Substitutions in an antibody Fv against a Shigella OspC family effector

A protein surface that sets acidic side chains close to lysines poses an awkward chemical problem. A binder must strip water from both kinds of charge and supply a suitable partner for each. Such was the site on this target, a Shigella type III secretion effector of the OspC family. Nothing here was measured: all structures and outcomes were computed predictions.

Target sequence: NNKVTDKKMAHQALAYSLGNKKADIALYLLSKFNFTKQDVAEMEKMKNNRYCNLYDVEYLLSEDGANYKVLEYFINNGLVDVNKRFQKANSGDTMLDNAMKSKDSKTIDFLLKNGAVSGKRFGR

Starting Fv: VH: QVQLVESGGGVVQPGRSLRLSCASSGFTFSNYHMHWVRQPPGKGLEWVAFISKSGENKYYSDSVKGRFTISRDNSKNTVYLQMNSLRAEDTALYYCARDSPYLSVTSVFDYWGQGTLVTVSS VL: EIVLTQSPSSLSASVQDRVTITCRASQVGNNEVAWFQQKPGKAPKLLIYAADNLHSGVPSRFRGSGSGTDFTLTISSLQPEDFATYYCQQDDGETITFGGGTKVDIK

The predicted pose of the binder on its target:
């Protein structure tokens, strides 16, 4: 099935663009493919992807160097839970924790407006 | 064997410029936010500047804002402090400090260099 | 910006005394205060992070505590090697400040 194969290749490309901080490629892929929350879940399970092996997608969206417009797209389209606690690198932290650590005030403000909380609020 | 080695300090006249460097080894430099912290002779510690691991986020103490610029080159494992319009009150030992990403969501300096001395006098 | 006020500014104590150093923040922050030890001619060394966590390799006689605006570093049994100046530090998300330091002299 060419559409299924194209979508799987798009998952790999999106993960690499998020990890390599290639926002223009990430936004292009997002505009060309109808990514859903299920697609993000499938991306996080990919075993042959260096970035998804080490990091939650939410980590990649919010770490220092991530592009604000990419994060905005994922949040506004319901592709990720703003308060998902990381299960890989920096387990227990949230996207807000990443933004606070890097002192990214614009991302902090956006996440707070969308109901973000620190992983510290869930207990340590 | 984390190492941070500052250089570029010296004696300069007020109004002049200096550029400090901090060379790092023994860790993956590009994974760490970095800071400059200074200590005037016989006095306490004063934070000077922050730079995020990507270099995209930079913050400065009010005492240096507009005069100092922090930067980094991840390919050279080095952080820099460009100090312009130097004043007598900038006289201090300048430390490079590594910010641990694992200990706290706020800045925690787990390793420091030995410092480079900047003396600003007429 | 959050101003940290340490007290006392200096103290003298005997070996095996309990020593308590306080750090008061000008306003409530995130409770993530760090403590550093600095010996003459040396760079600061991290002792305590996030108010009460002992950094790796630091002797267990050091203890951090506190929340809100009041934070404490306690040395339960002062040793000769603990002669140093101690600093508290906070990060309010934008700027970082240190306390003024507490010099500990051993009698």
């Amino acid at each position: 099935n060419n559409k299924v194969t194209d979508k799987k290749m798009a998952h790999q490309a999106l993960a690499y663009s998020l990890g390599n901080k290639k926002a223009d490629i990430a936004l292009y892929l997002l505009s060309k493919f109808n990514f859903t929350k299920q697609d993000v879940a499938e991306m996080e399970k990919m075993k042959n992807n260096r970035y998804c092996n080490l990091y939650d997608v939410e980590y990649l969206l919010s770490e220092d160097g991530a592009n604000y417009k990419v994060l905005e797209y994922f949040i506004n389209n319901g592709l990720v839970d703003v308060n998902k606690r990381f299960q890989k690198a920096n387990s227990g932290d949230t996207m807000l924790d990443n933004a606070m650590k890097s002192k990214d005030s614009k991302t902090i403000d956006f996440l707070l407006k969308n109901g973000a909380v620190s992983g510290k609020r869930f207990g340590r | 064997q984390v190492q941070l080695v500052e250089s570029g300090g010296g004696v300069v006249q007020p109004g002049r410029s200096l550029r400090l460097s901090c060379a790092s080894s023994g860790f993956t430099f590009s994974n760490y936010h970095m800071h400059w912290v200074r200590q005037p002779p016989g006095k306490g510690l004063e934070w000077v500047a922050f730079i995020s691991k990507s270099g995209e986020n930079k913050y400065y103490s009010d005492s240096v804002k507009g005069r100092f610029t922090i930067s980094r080159d991840n390919s050279k494992n080095t952080v820099y402090l460009q100090m312009n319009s130097l004043r007598a009150e900038d006289t201090a030992l300048y430390y490079c400090a590594r910010d641990s990403p694992y200990l706290s969501v706020t800045s925690v300096f787990d390793y420091w260099g030995q410092g480079t001395l900047v003396t600003v006098s007429s | 910006e959050i101003v940290l006020t340490q007290s006392p500014s200096s103290l003298s104590a005997s070996v095996q005394d309990r020593v308590t150093i306080t750090c008061r923040a000008s306003q409530v922050g995130n409770n993530e205060v760090a403590w550093f030890q600095q010996k003459p001619g040396k760079a600061p060394k991290l002792l305590i992070y996030a108010a009460d966590n002992l950094h790796s390799g630091v002797p267990s006689r050091f203890r951090g505590s506190g929340s809100g605006t009041d934070f404490t570093l306690t040395i339960s049994s002062l040793q000769p090697e603990d002669f140093a100046t101690y600093y508290c530090q906070q990060d309010d998300g934008e700027t970082i400040t240190f306390g003024g330091g507490t010099k500990v002299d051993i009698k």

The prefixes H: and L: mark the binder's heavy and light chains, and target residues carry none. Numbering runs sequentially along each chain and follows no antibody scheme. In the starting model, CDR-H2 met the acidic loop at E63 and D64, CDR-H3 lay against M100 and K101 near the end of a helix, and CDR-L3 reached K103 just beyond it. Each step altered the parent, meaning the best design up to that point.

Step 1. H:F50->Y / H:D99->S was predicted to make the binder far inferior to the parent. The ring of H:F50 had rested on S102 and K103, while H:D99 in CDR-H3 formed a salt bridge with K101. The variant had no reliable pose. An extra hydroxyl may have crowded the ring's site, and serine could not supply the lost charge, but the two effects were not separable.

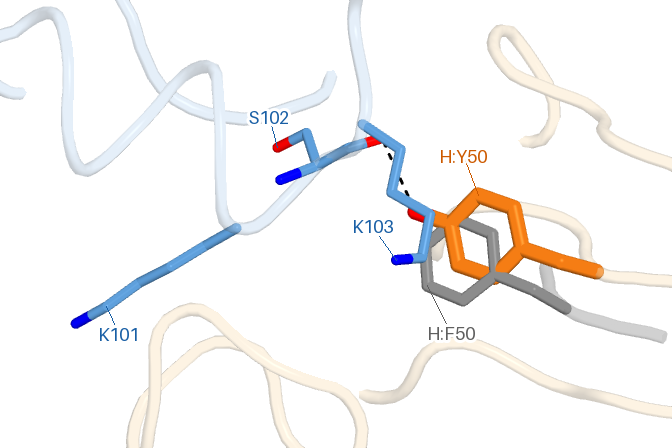
H:F50->Y beside K101, S102 and K103, with the old side chain in gray, the new one in orange and target residues in blue. Each close-up shows one of several predicted models, with close polar atoms joined by dashes; the description keeps to bonds found in a majority of the models.

Step 2. After H:S52->D / H:G55->R / H:S100->Q, the binder was expected to bind much more loosely. H:S52 had hydrogen-bonded to D64, H:G55 had grazed it, and the backbone of H:S100 had bonded to K101. The new complex could not be placed with confidence. Aspartate at H:52 would face another carboxylate, making repulsion one plausible cause.

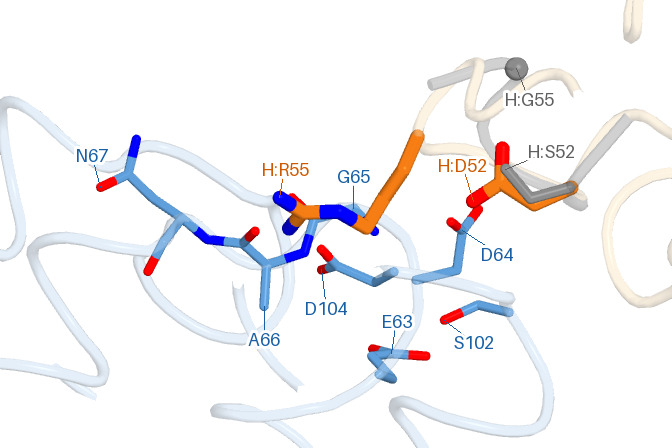
H:S52->D / H:G55->R, overlaid on the parent's pose near E63, D64 and G65.

Step 3. Modeling suggested that H:K53->R / H:V105->G loosened binding relative to the parent. H:K53 had paired with E63 and held D64 through its backbone, and H:V105 had packed against D97 and M100. Arginine kept the charge, whereas glycine removed a nonpolar side chain and added flexibility. With the variant's pose uncertain, neither could be singled out.

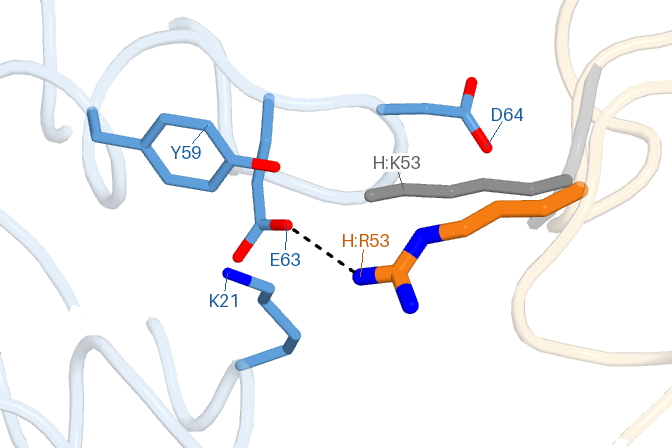
H:K53->R with the target's Y59, E63 and D64.

Step 4. Were the binder to take on H:H33->E / L:D91->P, the predicted result would be a loss of binding. H:H33 in CDR-H1 had sat among D64, K101 and S102, bonding to the K101 backbone, and L:D91 had formed a salt bridge with K103. No dependable pose emerged. Glutamate would bring negative charge close to D64, and proline could not pair with a lysine, so either might have hurt.

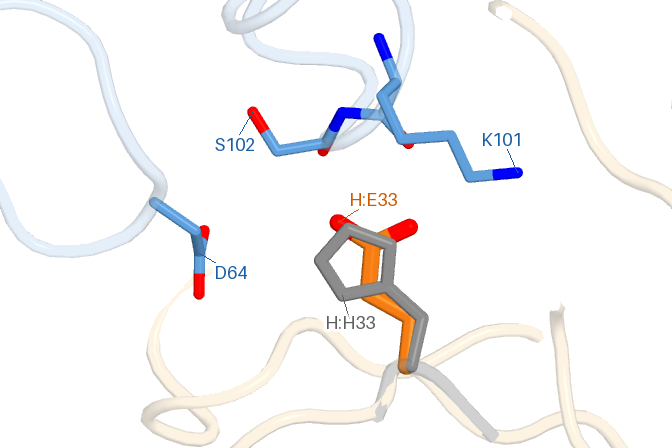
H:H33->E, overlaid on the parent's pose among D64, K101 and S102.

Step 5. Grafting H:E56->S / H:Y102->F onto the parent improved its predicted grip, and this variant became the new parent. H:S56 brushed D64 and G65, where the glutamate had brushed only G65. H:F102, like the tyrosine, only skimmed N90. These faint contacts did not explain the gain, although removing a carboxylate near the acidic loop may have eased repulsion.

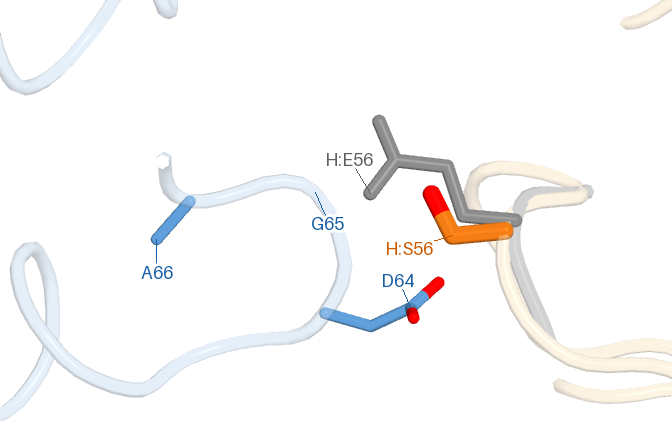
H:E56->S beside D64, G65 and A66.

Step 6. Tried again on the new parent, H:K53->R / H:V105->G was predicted to make the binder far inferior. H:K53 had still engaged E63 and D64, and H:V105 had now packed on K120 as well as D97 and M100. Again the model settled on no clear arrangement, so the repeat counted against the pair without dividing the blame.

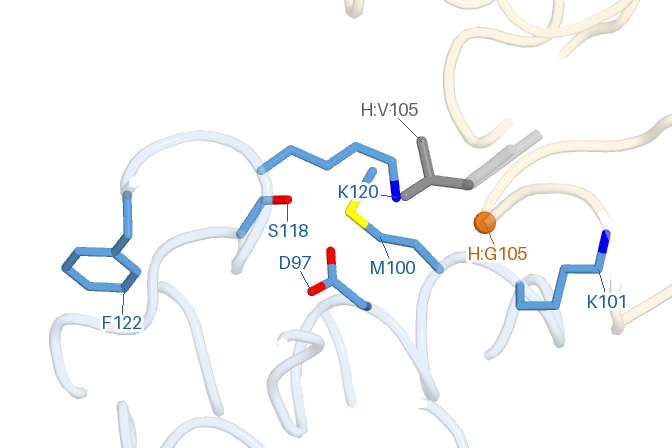
H:V105->G near D97, M100, K101 and K120.

Step 7. After H:S52->R / H:K53->N, predicted binding was much looser. The parent had used the H:S52 hydroxyl to bond with D64 and the H:K53 amine to pair with E63. The variant's position was unresolved. Arginine suited D64 in charge but may have been too bulky for the serine's place, and asparagine gave up the salt bridge.

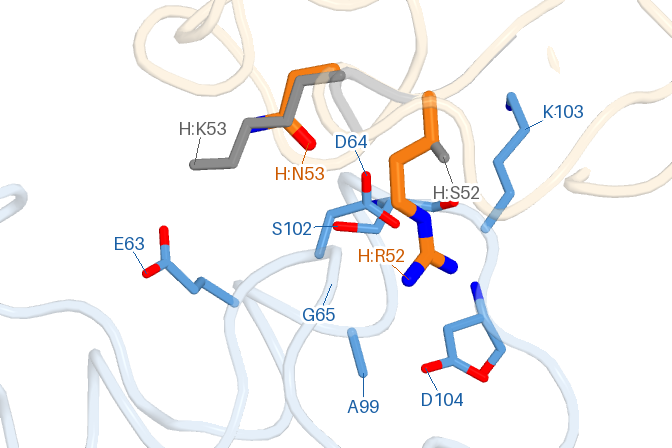
H:S52->R / H:K53->N, overlaid on the parent's pose around E63, D64 and S102.

Step 8. The modeled complex suggested that H:Y59->R / L:D91->N loosened binding. H:R59 kept the tyrosine's packing on K103 and its hydrogen bond to that residue's backbone, and added a bond to S105. L:N91, however, lost the salt bridge and hardly reached K103. Removing an acid and adding a base around the same lysine probably outweighed the extra bond.

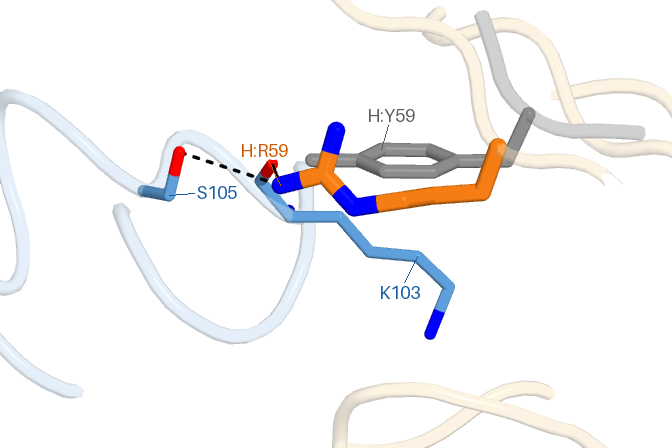
H:Y59->R next to K103 and S105.

Step 9. With H:P101->I / H:V105->P, the expected result was a loss of binding. Isoleucine at H:101 stayed as marginal to N90 and K101 as proline had been. H:P105 only grazed D97, M100 and K101, where valine had packed on D97, M100 and K120. Moving a proline within CDR-H3 changed where its backbone was restrained, which may have spoiled the loop's fit.

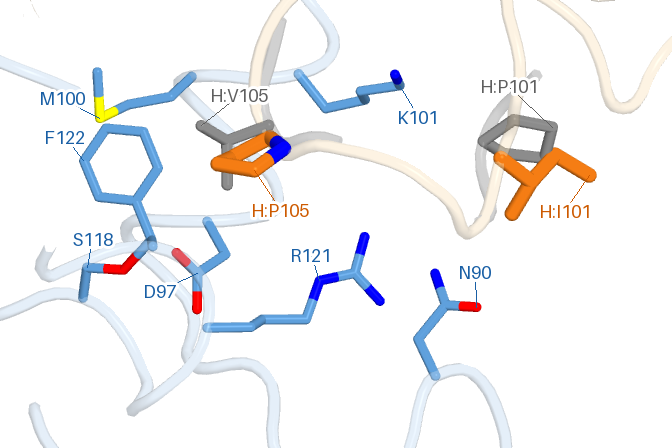
H:P101->I / H:V105->P near N90, D97, M100 and K101.

Step 10. Grafting on H:K53->R / H:T106->Y left the predicted grip about the same, and the parent was kept. H:R53 preserved the contacts with E63 and D64 and added a hydrogen bond to the target's Y59. H:Y106 packed on M100 but lost the threonine's backbone bond to K101. Arginine therefore seemed tolerable at H:53, at least in this company.

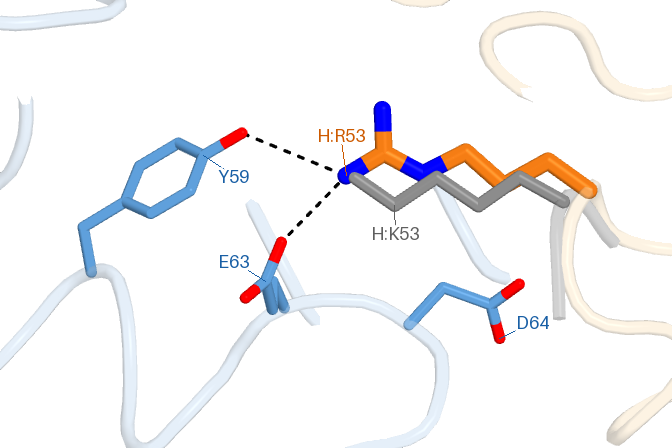
H:K53->R facing the target's Y59, E63 and D64.

Step 11. H:F29->L / H:V105->P / L:D92->N was predicted to make the binder inferior to the parent. Neither H:29 nor L:92 held a lasting target contact before or after. H:P105 packed on D97 and made a backbone-to-backbone bond with K101, but gave up the packing on M100 and K120. H:S54 also stopped packing on D64. Proline was again a suspect, though shortening H:F29 could have disturbed the binder's own structure.

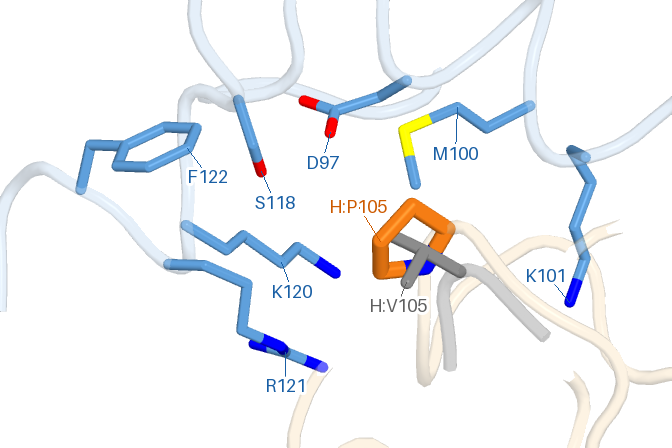
H:V105->P near D97, M100, K101 and K120.

Step 12. After H:N57->S / L:D91->Y, the binder was expected to bind far more weakly. H:N57 had linked D64 to the S102 backbone through hydrogen bonds while lying against D104, and L:D91 had paired with K103. The model offered no trustworthy replacement for these contacts. Serine was probably too short to span that gap, and tyrosine put bulk where a charge had been.

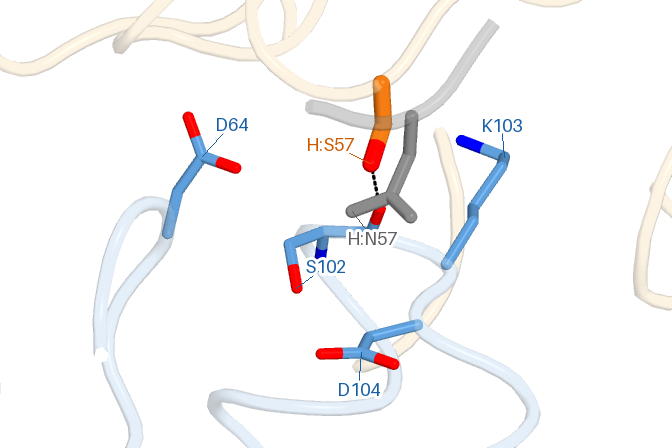
H:N57->S among D64, S102, K103 and D104.

Step 13. The modeled complex suggested that L:E94->F / L:I96->S tightened binding, and both were carried forward. L:E94 had scarcely met K103, whereas L:F94 packed against K103, S105 and I108. L:96 made no steady target contact in either form, but H:S107 and the L:G93 backbone gained hydrogen bonds to K103. The ring likely helped by covering I108 and the lysine's hydrocarbon stem, while the smaller L:S96 may have let its neighbors settle.

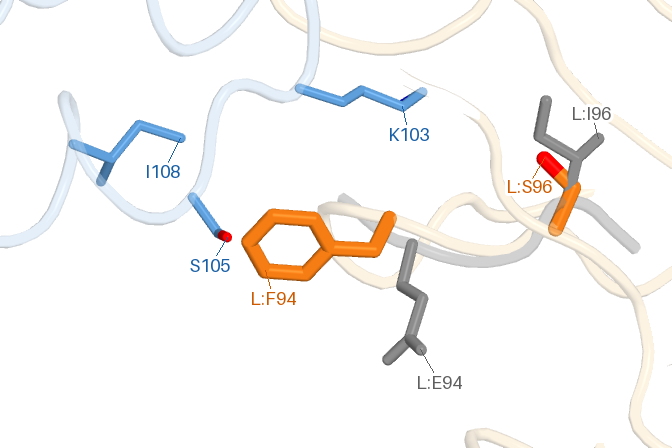
L:E94->F / L:I96->S beside K103, S105 and I108.

Step 14. Were the binder to take on H:S54->E / L:D91->G, the predicted result would be a large loss of binding. H:S54 had held D64 through both hydroxyl and backbone, and L:D91 had still paired with K103. No convincing pose remained. Both substitutions were chemically suspect, since one set an acid against an acid and the other took a counter-charge from the lysine.

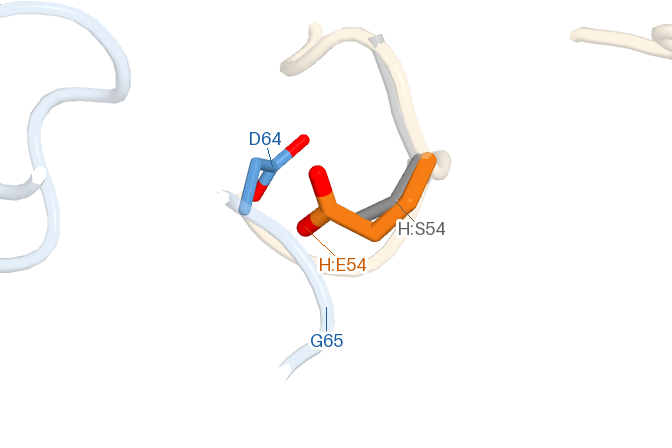
H:S54->E, overlaid on the parent's pose beside D64 and G65.

Step 15. Grafting on H:Y59->W / H:V105->G / L:D92->S greatly improved the predicted grip, giving a new parent. H:W59 kept the tyrosine's contacts with K103 and extended its packing to S105. H:G105 gave up the valine's packing on D97, M100 and K101, and L:92 still had no steady contact. Elsewhere, the backbones of H:P101 and H:L103 gained bonds to N90 and K101 respectively, and H:T106 packed on M100, although H:H33 no longer packed on K101. Glycine may have let CDR-H3 reseat itself, but given steps 3 and 6, any such benefit probably depended on its context.

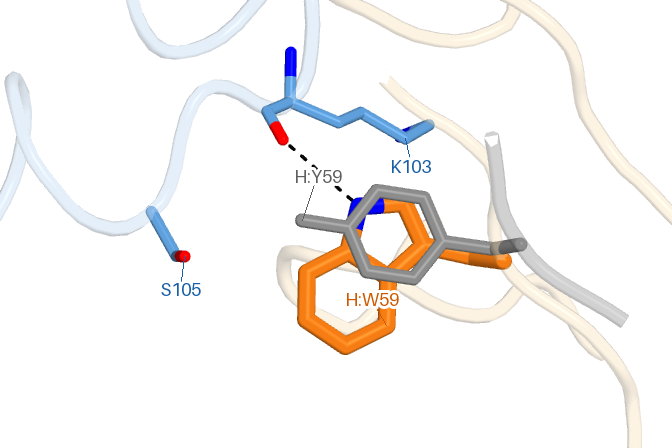
H:Y59->W against K103 and S105.

Step 16. H:F50->I / L:F94->N was predicted to make the binder far inferior to the parent. Both rings had packed on K103, with H:F50 also covering S102 and L:F94 covering S105 and I108. The variant could not be positioned reliably. A branched aliphatic group and a small amide were presumably poor replacements for these flat nonpolar faces.

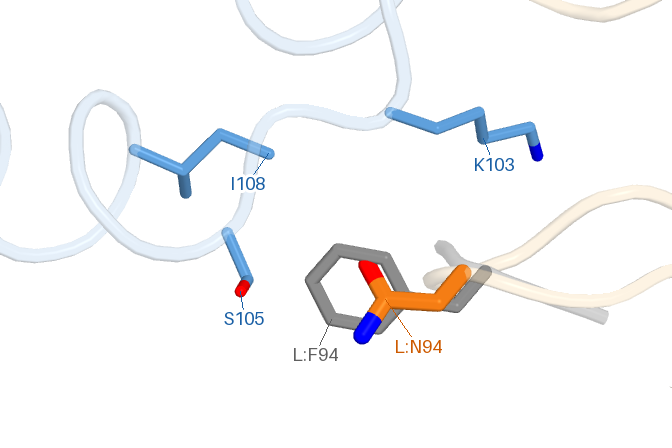
L:F94->N near K103, S105 and I108.

Step 17. After L:N53->T / L:G93->Y, the binder was expected to bind about as before, so the parent stayed. L:53 in CDR-L2 had no steady target contact either way. L:Y93 lost the glycine's backbone bond to K103 and only brushed that residue, suggesting that the bond was dispensable.

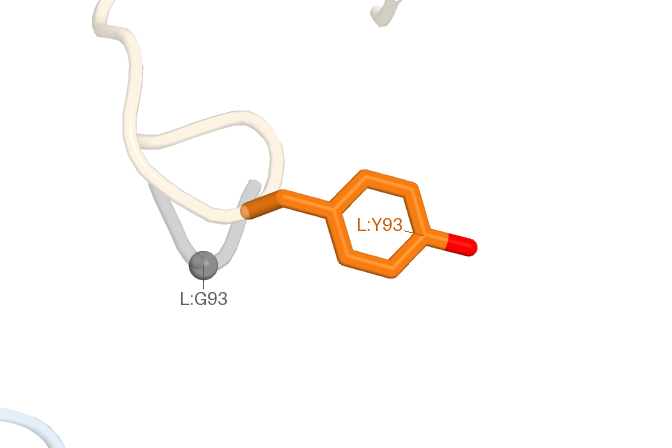
L:G93->Y, with no target residue close enough to be drawn.

The best design was that of step 15, which had a confidently modeled interface and was predicted to bind far better than the start. It carried H:E56->S / H:Y59->W / H:Y102->F / H:V105->G / L:D92->S / L:E94->F / L:I96->S.

Final Fv: VH: QVQLVESGGGVVQPGRSLRLSCASSGFTFSNYHMHWVRQPPGKGLEWVAFISKSGSNKWYSDSVKGRFTISRDNSKNTVYLQMNSLRAEDTALYYCARDSPFLSGTSVFDYWGQGTLVTVSS VL: EIVLTQSPSSLSASVQDRVTITCRASQVGNNEVAWFQQKPGKAPKLLIYAADNLHSGVPSRFRGSGSGTDFTLTISSLQPEDFATYYCQQDSGFTSTFGGGTKVDIK

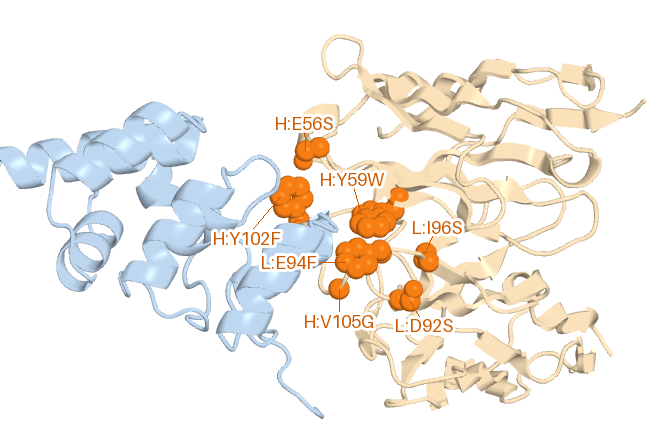
The whole final complex, with the target in pale blue, the binder in pale orange and the side chains that differ from the start as orange spheres.

Because substitutions always came in groups, the lessons for single positions remain inferences. At the acidic loop, the predictions favored compact, neutral hydrogen-bond donors around D64: serines at H:52, H:54 and H:56, and asparagine at H:57. They also favored lysine or arginine at H:53, opposite E63. Around K103 they favored aspartate at L:91 for the charge, with phenylalanine at H:50 and L:94 and tryptophan at H:59 covering the lysine's stem and its neighbors. K101 was best met by H:H33 and the CDR-H3 backbone, with glycine at H:105 succeeding in only one combination. The changes to avoid, on these predictions, were acids or bulky groups crowding D64, proline at H:105, loss of the aromatic rings and removal of the L:91 carboxylate, which featured only in variants that fared worse.